The target is ferrous iron transport protein A from Gammaproteobacteria.

Target sequence: MPAAVSLNQLPKGAWAVVRRLAGGSELASRLAGLGLVVGARLVVLQNAGHGPMLVNVRDTRIALGRGEATKVLVEEAAP

Starting nanobody, numbered sequentially along the chain: QVKLQESGGGLVQPGESLTLSCAVSVRLFSNIGLGWYRQAPGKQREMVASILANGRANYLDSVKGRFTVSRDNTKNTVKLQMNSLKPEDTAIYYCNANVIRGYDVDEYWGQGTQVTVSS

Co-folded model of the target and the binder:
Amino acid sequence: MPAAVSLNQLPKGAWAVVRRLAGGSELASRLAGLGLVVGARLVVLQNAGHGPMLVNVRDTRIALGRGEATKVLVEEAAP
Amino acid sequence: QVKLQESGGGLVQPGESLTLSCAVSVRLFSNIGLGWYRQAPGKQREMVASILANGRANYLDSVKGRFTVSRDNTKNTVKLQMNSLKPEDTAIYYCNANVIRGYDVDEYWGQGTQVTVSS
Repeated sequence: MPAAVSLNQLPKGAWAVVRRLAGGSELASRLAGLGLVVGARLVVLQNAGHGPMLVNVRDTRIALGRGEATKVLVEEAAP
Repeated sequence: QVKLQESGGGLVQPGESLTLSCAVSVRLFSNIGLGWYRQAPGKQREMVASILANGRANYLDSVKGRFTVSRDNTKNTVKLQMNSLKPEDTAIYYCNANVIRGYDVDEYWGQGTQVTVSS
């Protein structure tokens, strides 16, 4: 069974699918409003280790605070 | 509380190798993801390598083929083997851990170790 990992561990260019949103319902609701729901496919555009992490979800660029990105659990995916 | 302690930094000549090591204060179970970041003078911190709980490693494009990340769950360590070092690899290198705890994920950082490759 594939193991989920924190989104903040994936480098620029990595593709992933959202598997779980940790950190509670308020965070999950906010991210859902941005299209980051379980099953959503994303690619990492920027991960500097500080400041916002940038991802692309269905042609939409989304900025995530690092604390938020840490709580997005994903499975790596092929391009 | 997870604590991370880097070691192995130093001053080297271009083309030489260094091995960075990070001691982790807790057992390295499958819920712990590990990585290495670096921050060069005047630049923003960047991810260099990560090693996921499933053992899969990811690398910054500019270090692929030169750097290798590994983890030893028996010794509670993660290492970064850095070969063919270049002056642009000069930076403070930080160990990073992500610990998944049911409904939450916690992130931890080490203090950093300096790597200097003379130009």

All structures and binding outcomes here are computed predictions, not measurements.

## Mutant 1: positions 33 and 107

G33→Y with E107→N is predicted to impair binding severely relative to the starting design, our first template. The binder's G33, in CDR1, only grazes target Q9, while its E107, in CDR3, hydrogen-bonds to target N8 and forms a salt bridge with R66. Asparagine lacks that charge and tyrosine adds bulk, so either may be responsible. No reliable pose emerges.

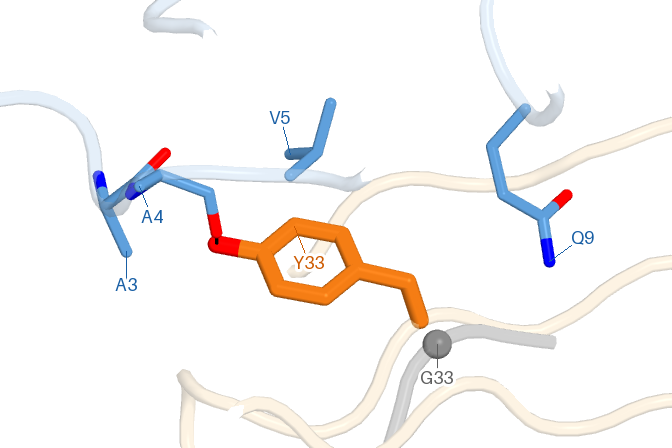
G33→Y near target V5 and Q9, with the old side chain gray, the new one orange and target residues blue. The close-ups each come from a single predicted structure, whose polar contacts are dashed; some don't hold up in repeat predictions, and the text doesn't count them.

## Mutant 2: position 104

With D104→S in CDR3, the modelled interaction gets weaker. The binder's aspartate forms a salt bridge with target K71, which a neutral serine cannot do. That loss is a plausible cause, although the mutant's placement is uncertain.

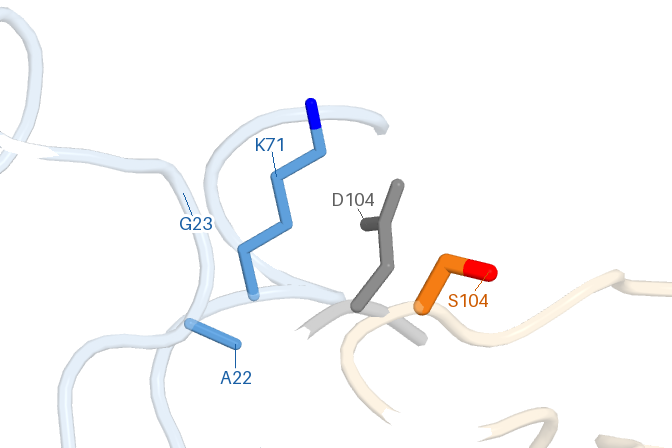
D104→S beside target A22, G23 and K71.

## Mutant 3: position 107

E107→Y scores far below the template and yields no dependable pose. Tyrosine replaces the carboxylate that links the binder to target N8 and R66 with a large neutral ring. Because this substitution comes alone, it suggests that the glutamate's charge or fit matters.

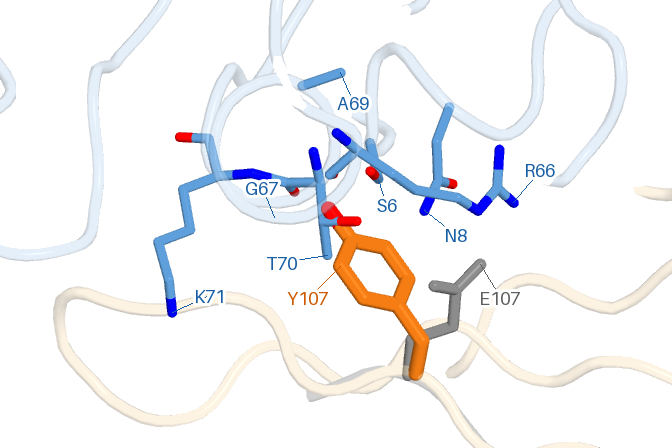
E107→Y, overlaid on the template's pose, near target N8 and R66.

## Mutant 4: positions 33 and 96

Combining G33→L and N96→Y is expected to hurt binding badly. In the template, G33 and CDR3's N96 make only marginal contact with target Q9 and R66, respectively. Larger side chains might crowd the interface or disturb the binder's fold, but no trustworthy pose is available to tell.

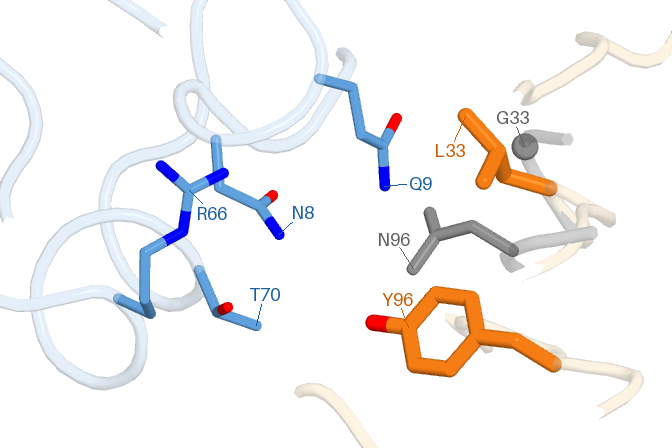
G33→L and N96→Y with target N8, Q9, R66 and T70.

## Mutant 5: positions 98 and 105

The modelled interaction becomes much weaker with N98→H and V105→W, both in CDR3. The binder's N98 lies against target S6 and Q9 and hydrogen-bonds to N8. Its V105 rests on target T70 and L73, with a backbone hydrogen bond to K71. Either new ring may be too large, though the pose is unresolved.

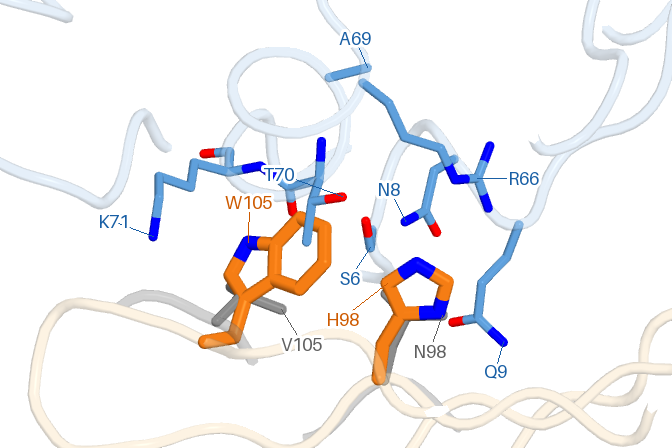
N98→H and V105→W, overlaid on the template's pose, near target N8, Q9, T70 and K71.

## Mutant 6: position 98

N98→R alone is predicted to impair binding greatly, and the binder finds no convincing placement. Arginine can donate hydrogen bonds, but it is long and charged. The polar site formed by target S6, N8 and Q9 seems to suit the binder's compact, neutral amide.

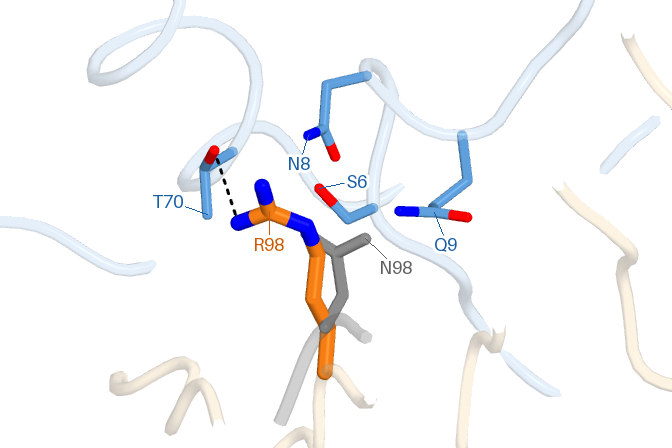
N98→R among target S6, N8, Q9 and T70.

## Mutant 7: positions 33 and 105

The pair G33→L and V105→D scores well below the template, with no credible pose. Leucine again adds bulk near target Q9, while aspartate puts a charge where the binder's valine meets target T70 and hydrophobic L73. Burying a charge is costly, but the effects cannot be separated here.

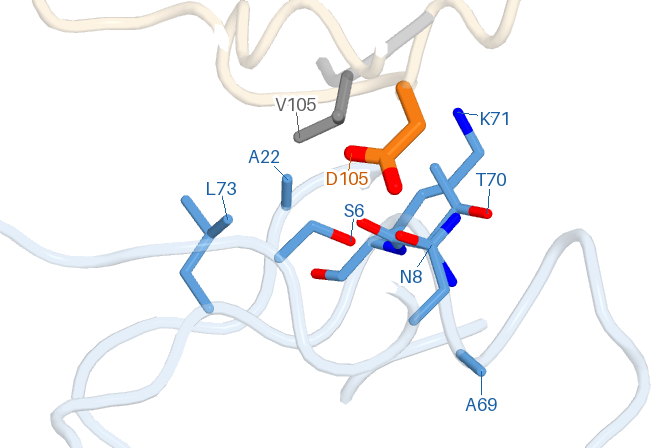
V105→D, overlaid on the template's pose, near target T70, K71 and L73.

## Mutant 8: position 104

D104→Q is expected to hurt binding. Glutamine is polar but, like serine, cannot reproduce the binder's salt bridge to target K71. Although its contacts cannot be assigned with confidence, the result suggests that polarity alone is insufficient.

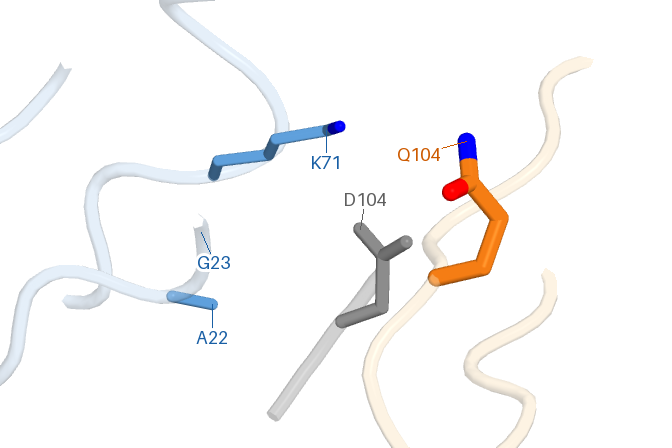
D104→Q beside target A22, G23 and K71.

## Mutant 9: positions 34 and 56

Together, L34→T and R56→Y weaken the modelled interaction. The binder's L34, in CDR1, just brushes target Q9, whereas R56, in CDR2, lies along target E76 and forms a salt bridge with it. Tyrosine forfeits that pairing, and threonine could alter the binder's own packing. The uncertain pose leaves both explanations open.

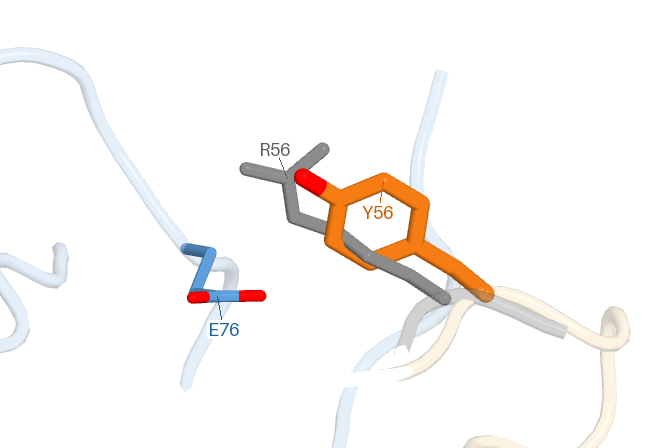
R56→Y next to target E76.

## Mutant 10: position 102

G102→R in CDR3 is predicted to improve binding, and this mutant becomes the template. The position hydrogen-bonds to target R20 through its backbone both before and after, while the binder's I100 gains contact with target V5. The arginine side chain makes no evident contact, so it may act indirectly, perhaps by restricting a loop that glycine leaves flexible.

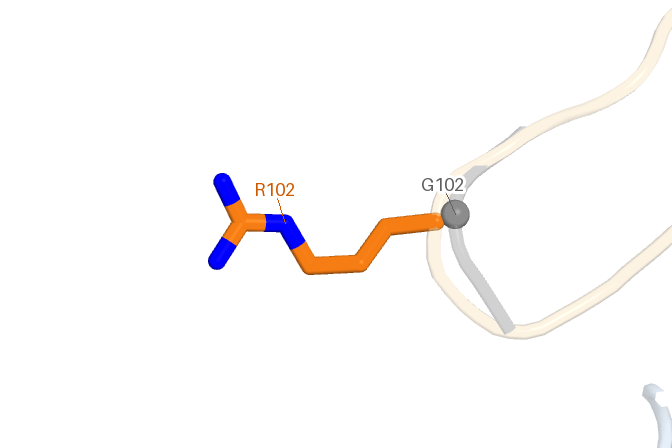
G102→R, with no target residue near enough to be drawn.

## Mutant 11: positions 58 and 104

N58→G with D104→E scores far below the new template and leaves the pose in doubt. Glycine removes the CDR2 side chain that rests on target P11. Glutamate keeps the charge that pairs with target K71 but carries it one carbon farther out. Either change could account for the decline.

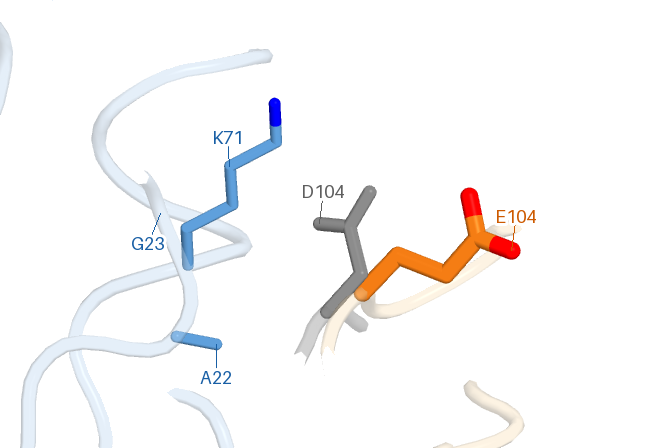
D104→E beside target A22, G23 and K71.

## Mutant 12: positions 52 and 105

With L52→M and V105→A, the modelled interaction gets stronger, and both are carried forward. In CDR2, leucine contacts target V5, Q9 and E76; the more flexible methionine exchanges Q9 for L10. At 105, alanine gives up valine's contact with target L73, keeps T70 and makes a backbone hydrogen bond to K71, as in the starting design. The binder's D106 also gains a salt bridge to K71. A smaller side chain may let CDR3 settle closer, but neither substitution can be credited alone.

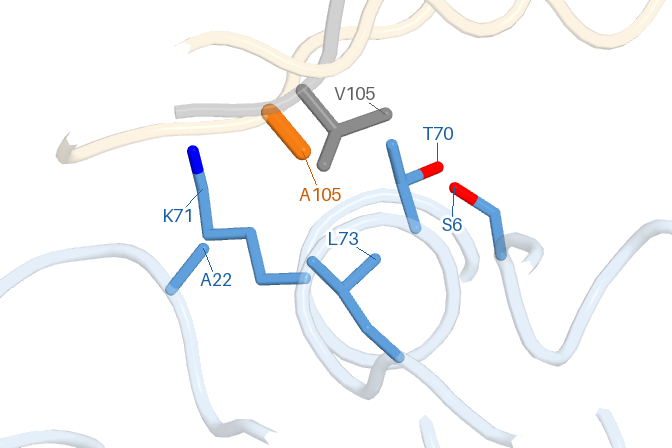
V105→A near target T70, K71 and L73.

## Mutant 13: positions 98 and 104

N98→S and D104→W together are expected to hurt binding considerably. In this template, the binder's N98 touches target S6 and hydrogen-bonds to N8 and T70, which serine may be too short to reach. Tryptophan cannot maintain the salt bridge to target K71. No reliable pose is obtained.

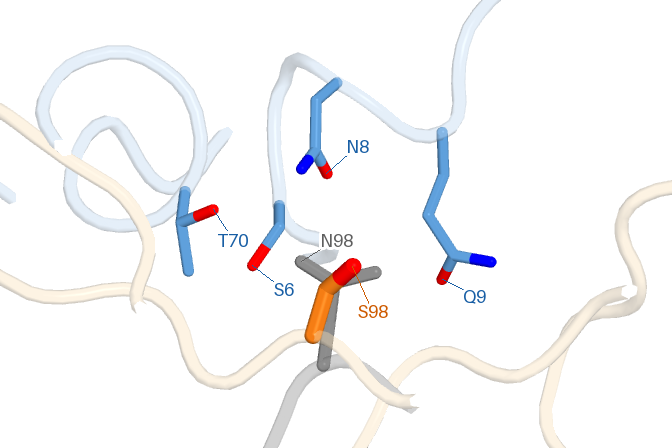
N98→S, overlaid on the template's pose, among target S6, N8, Q9 and T70.

## Mutant 14: positions 29 and 53

F29→S in CDR1 with A53→G in CDR2 scores far above the template and replaces it. Neither position touches the target consistently, before or after, so direct contacts do not explain the gain. Elsewhere, the binder's E46 recovers a backbone hydrogen bond with target A48, and its N98 now lies against target N8 and hydrogen-bonds to Q9. One or both substitutions may let the loops adopt a better shape.

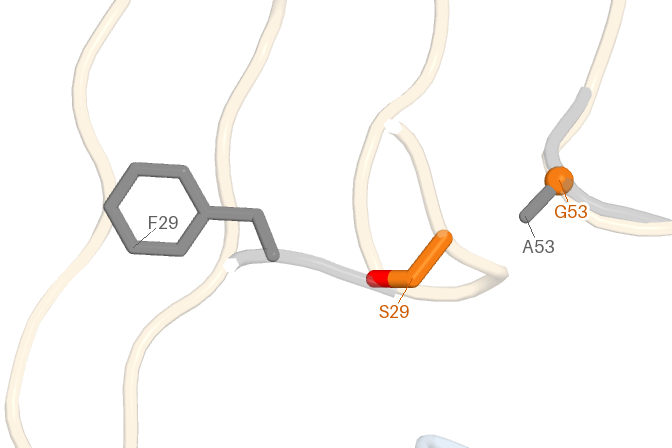
F29→S and A53→G, with the old binder overlaid on the new pose and no target residue close enough to draw.

## Mutant 15: position 104

D104→E, now on its own, is predicted to impair binding sharply. The salt bridge to target K71 disappears, and the glutamate merely grazes target A22. The binder's Y103 loses its backbone hydrogen bond with target G23, while N98 gains packing against Q9 but loses its bond to S6 and its packing against N8. Since the charge is unchanged, side-chain length appears to matter too.

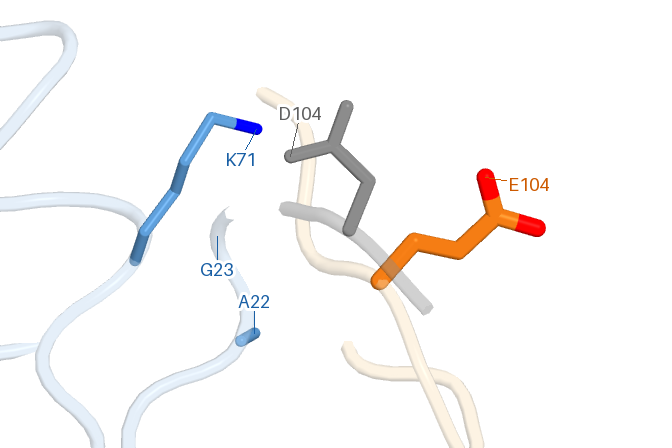
D104→E with target A22, G23 and K71.

## Mutant 16: positions 51 and 105

The modelled interaction is far weaker with I51→N and A105→F, and the pose is ambiguous. The binder's I51, in CDR2, hardly reaches target Q9, so a polar replacement may chiefly disturb the fold. Its A105 sits against target K71 and bonds to it through the backbone, an arrangement a phenyl ring could obstruct.

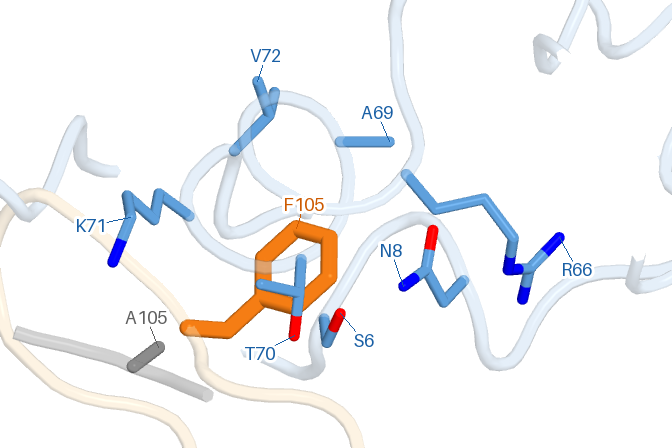
A105→F, overlaid on the template's pose, near target T70 and K71.

## Mutant 17: position 104

D104→A scores far below the template. Alanine loses the salt bridge to target K71 and only skims A22. The binder's Q44 and R45 gain contacts with target H50, and N98 shifts toward Q9, but N98 loses its bond to S6 and its packing on N8, and E46 its bond with A48. The aspartate thus seems to help position the wider interface.

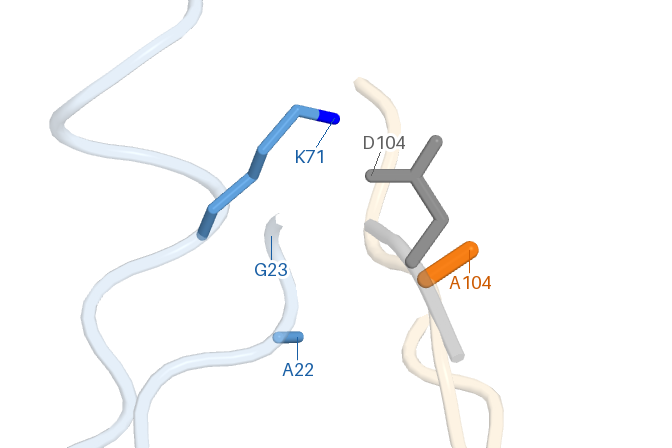
D104→A beside target A22, G23 and K71.

## What the predictions favor

The best design is mutant 14, which carries F29→S, L52→M, A53→G, G102→R and V105→A. It is predicted to bind much better than the starting design, with a confidently modelled interface.

Final sequence: QVKLQESGGGLVQPGESLTLSCAVSVRLSSNIGLGWYRQAPGKQREMVASIMGNGRANYLDSVKGRFTVSRDNTKNTVKLQMNSLKPEDTAIYYCNANVIRRYDADEYWGQGTQVTVSS

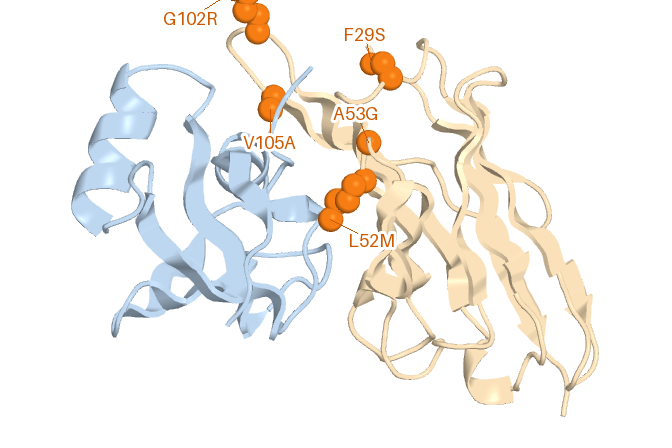
The final complex, with the target pale blue, the binder pale orange and side chains that differ from the start as orange spheres.

The predictions favor acidic CDR3 residues facing the target's basic ones: D104 and D106 at K71, and E107 at R66. Aspartate at 104 appears to supply both the charge and the reach required, as even glutamate fares poorly. The binder's N98 offers a compact amide to target S6, N8, Q9 and T70. Backbone hydrogen bonds from binder positions 102, 103 and 105 hold the loop against target R20, G23 and K71, with arginine preferred over glycine at 102.

Around this polar center, the binder's M52 and I100 provide hydrophobic contact with target V5, and I100 also meets L73. Binder R56 pairs with target E76, and N58 rests on P11. The framework contributes too: Y37 hydrogen-bonds to target N8, N47 and R66, M47 covers Q9 through P11, and R45, E46 and W109 meet A48 and G49. Most of these residues are never varied, so their roles are inferred from the model.

Avoid replacing D104, putting tyrosine at 107 or putting arginine at 98. Bulk at 33, 96 or 105 and a charge at 105 also look unfavorable, though these occur only in paired substitutions. Small residues at 29 and 53 are favored as a pair, despite making no steady contact with the target.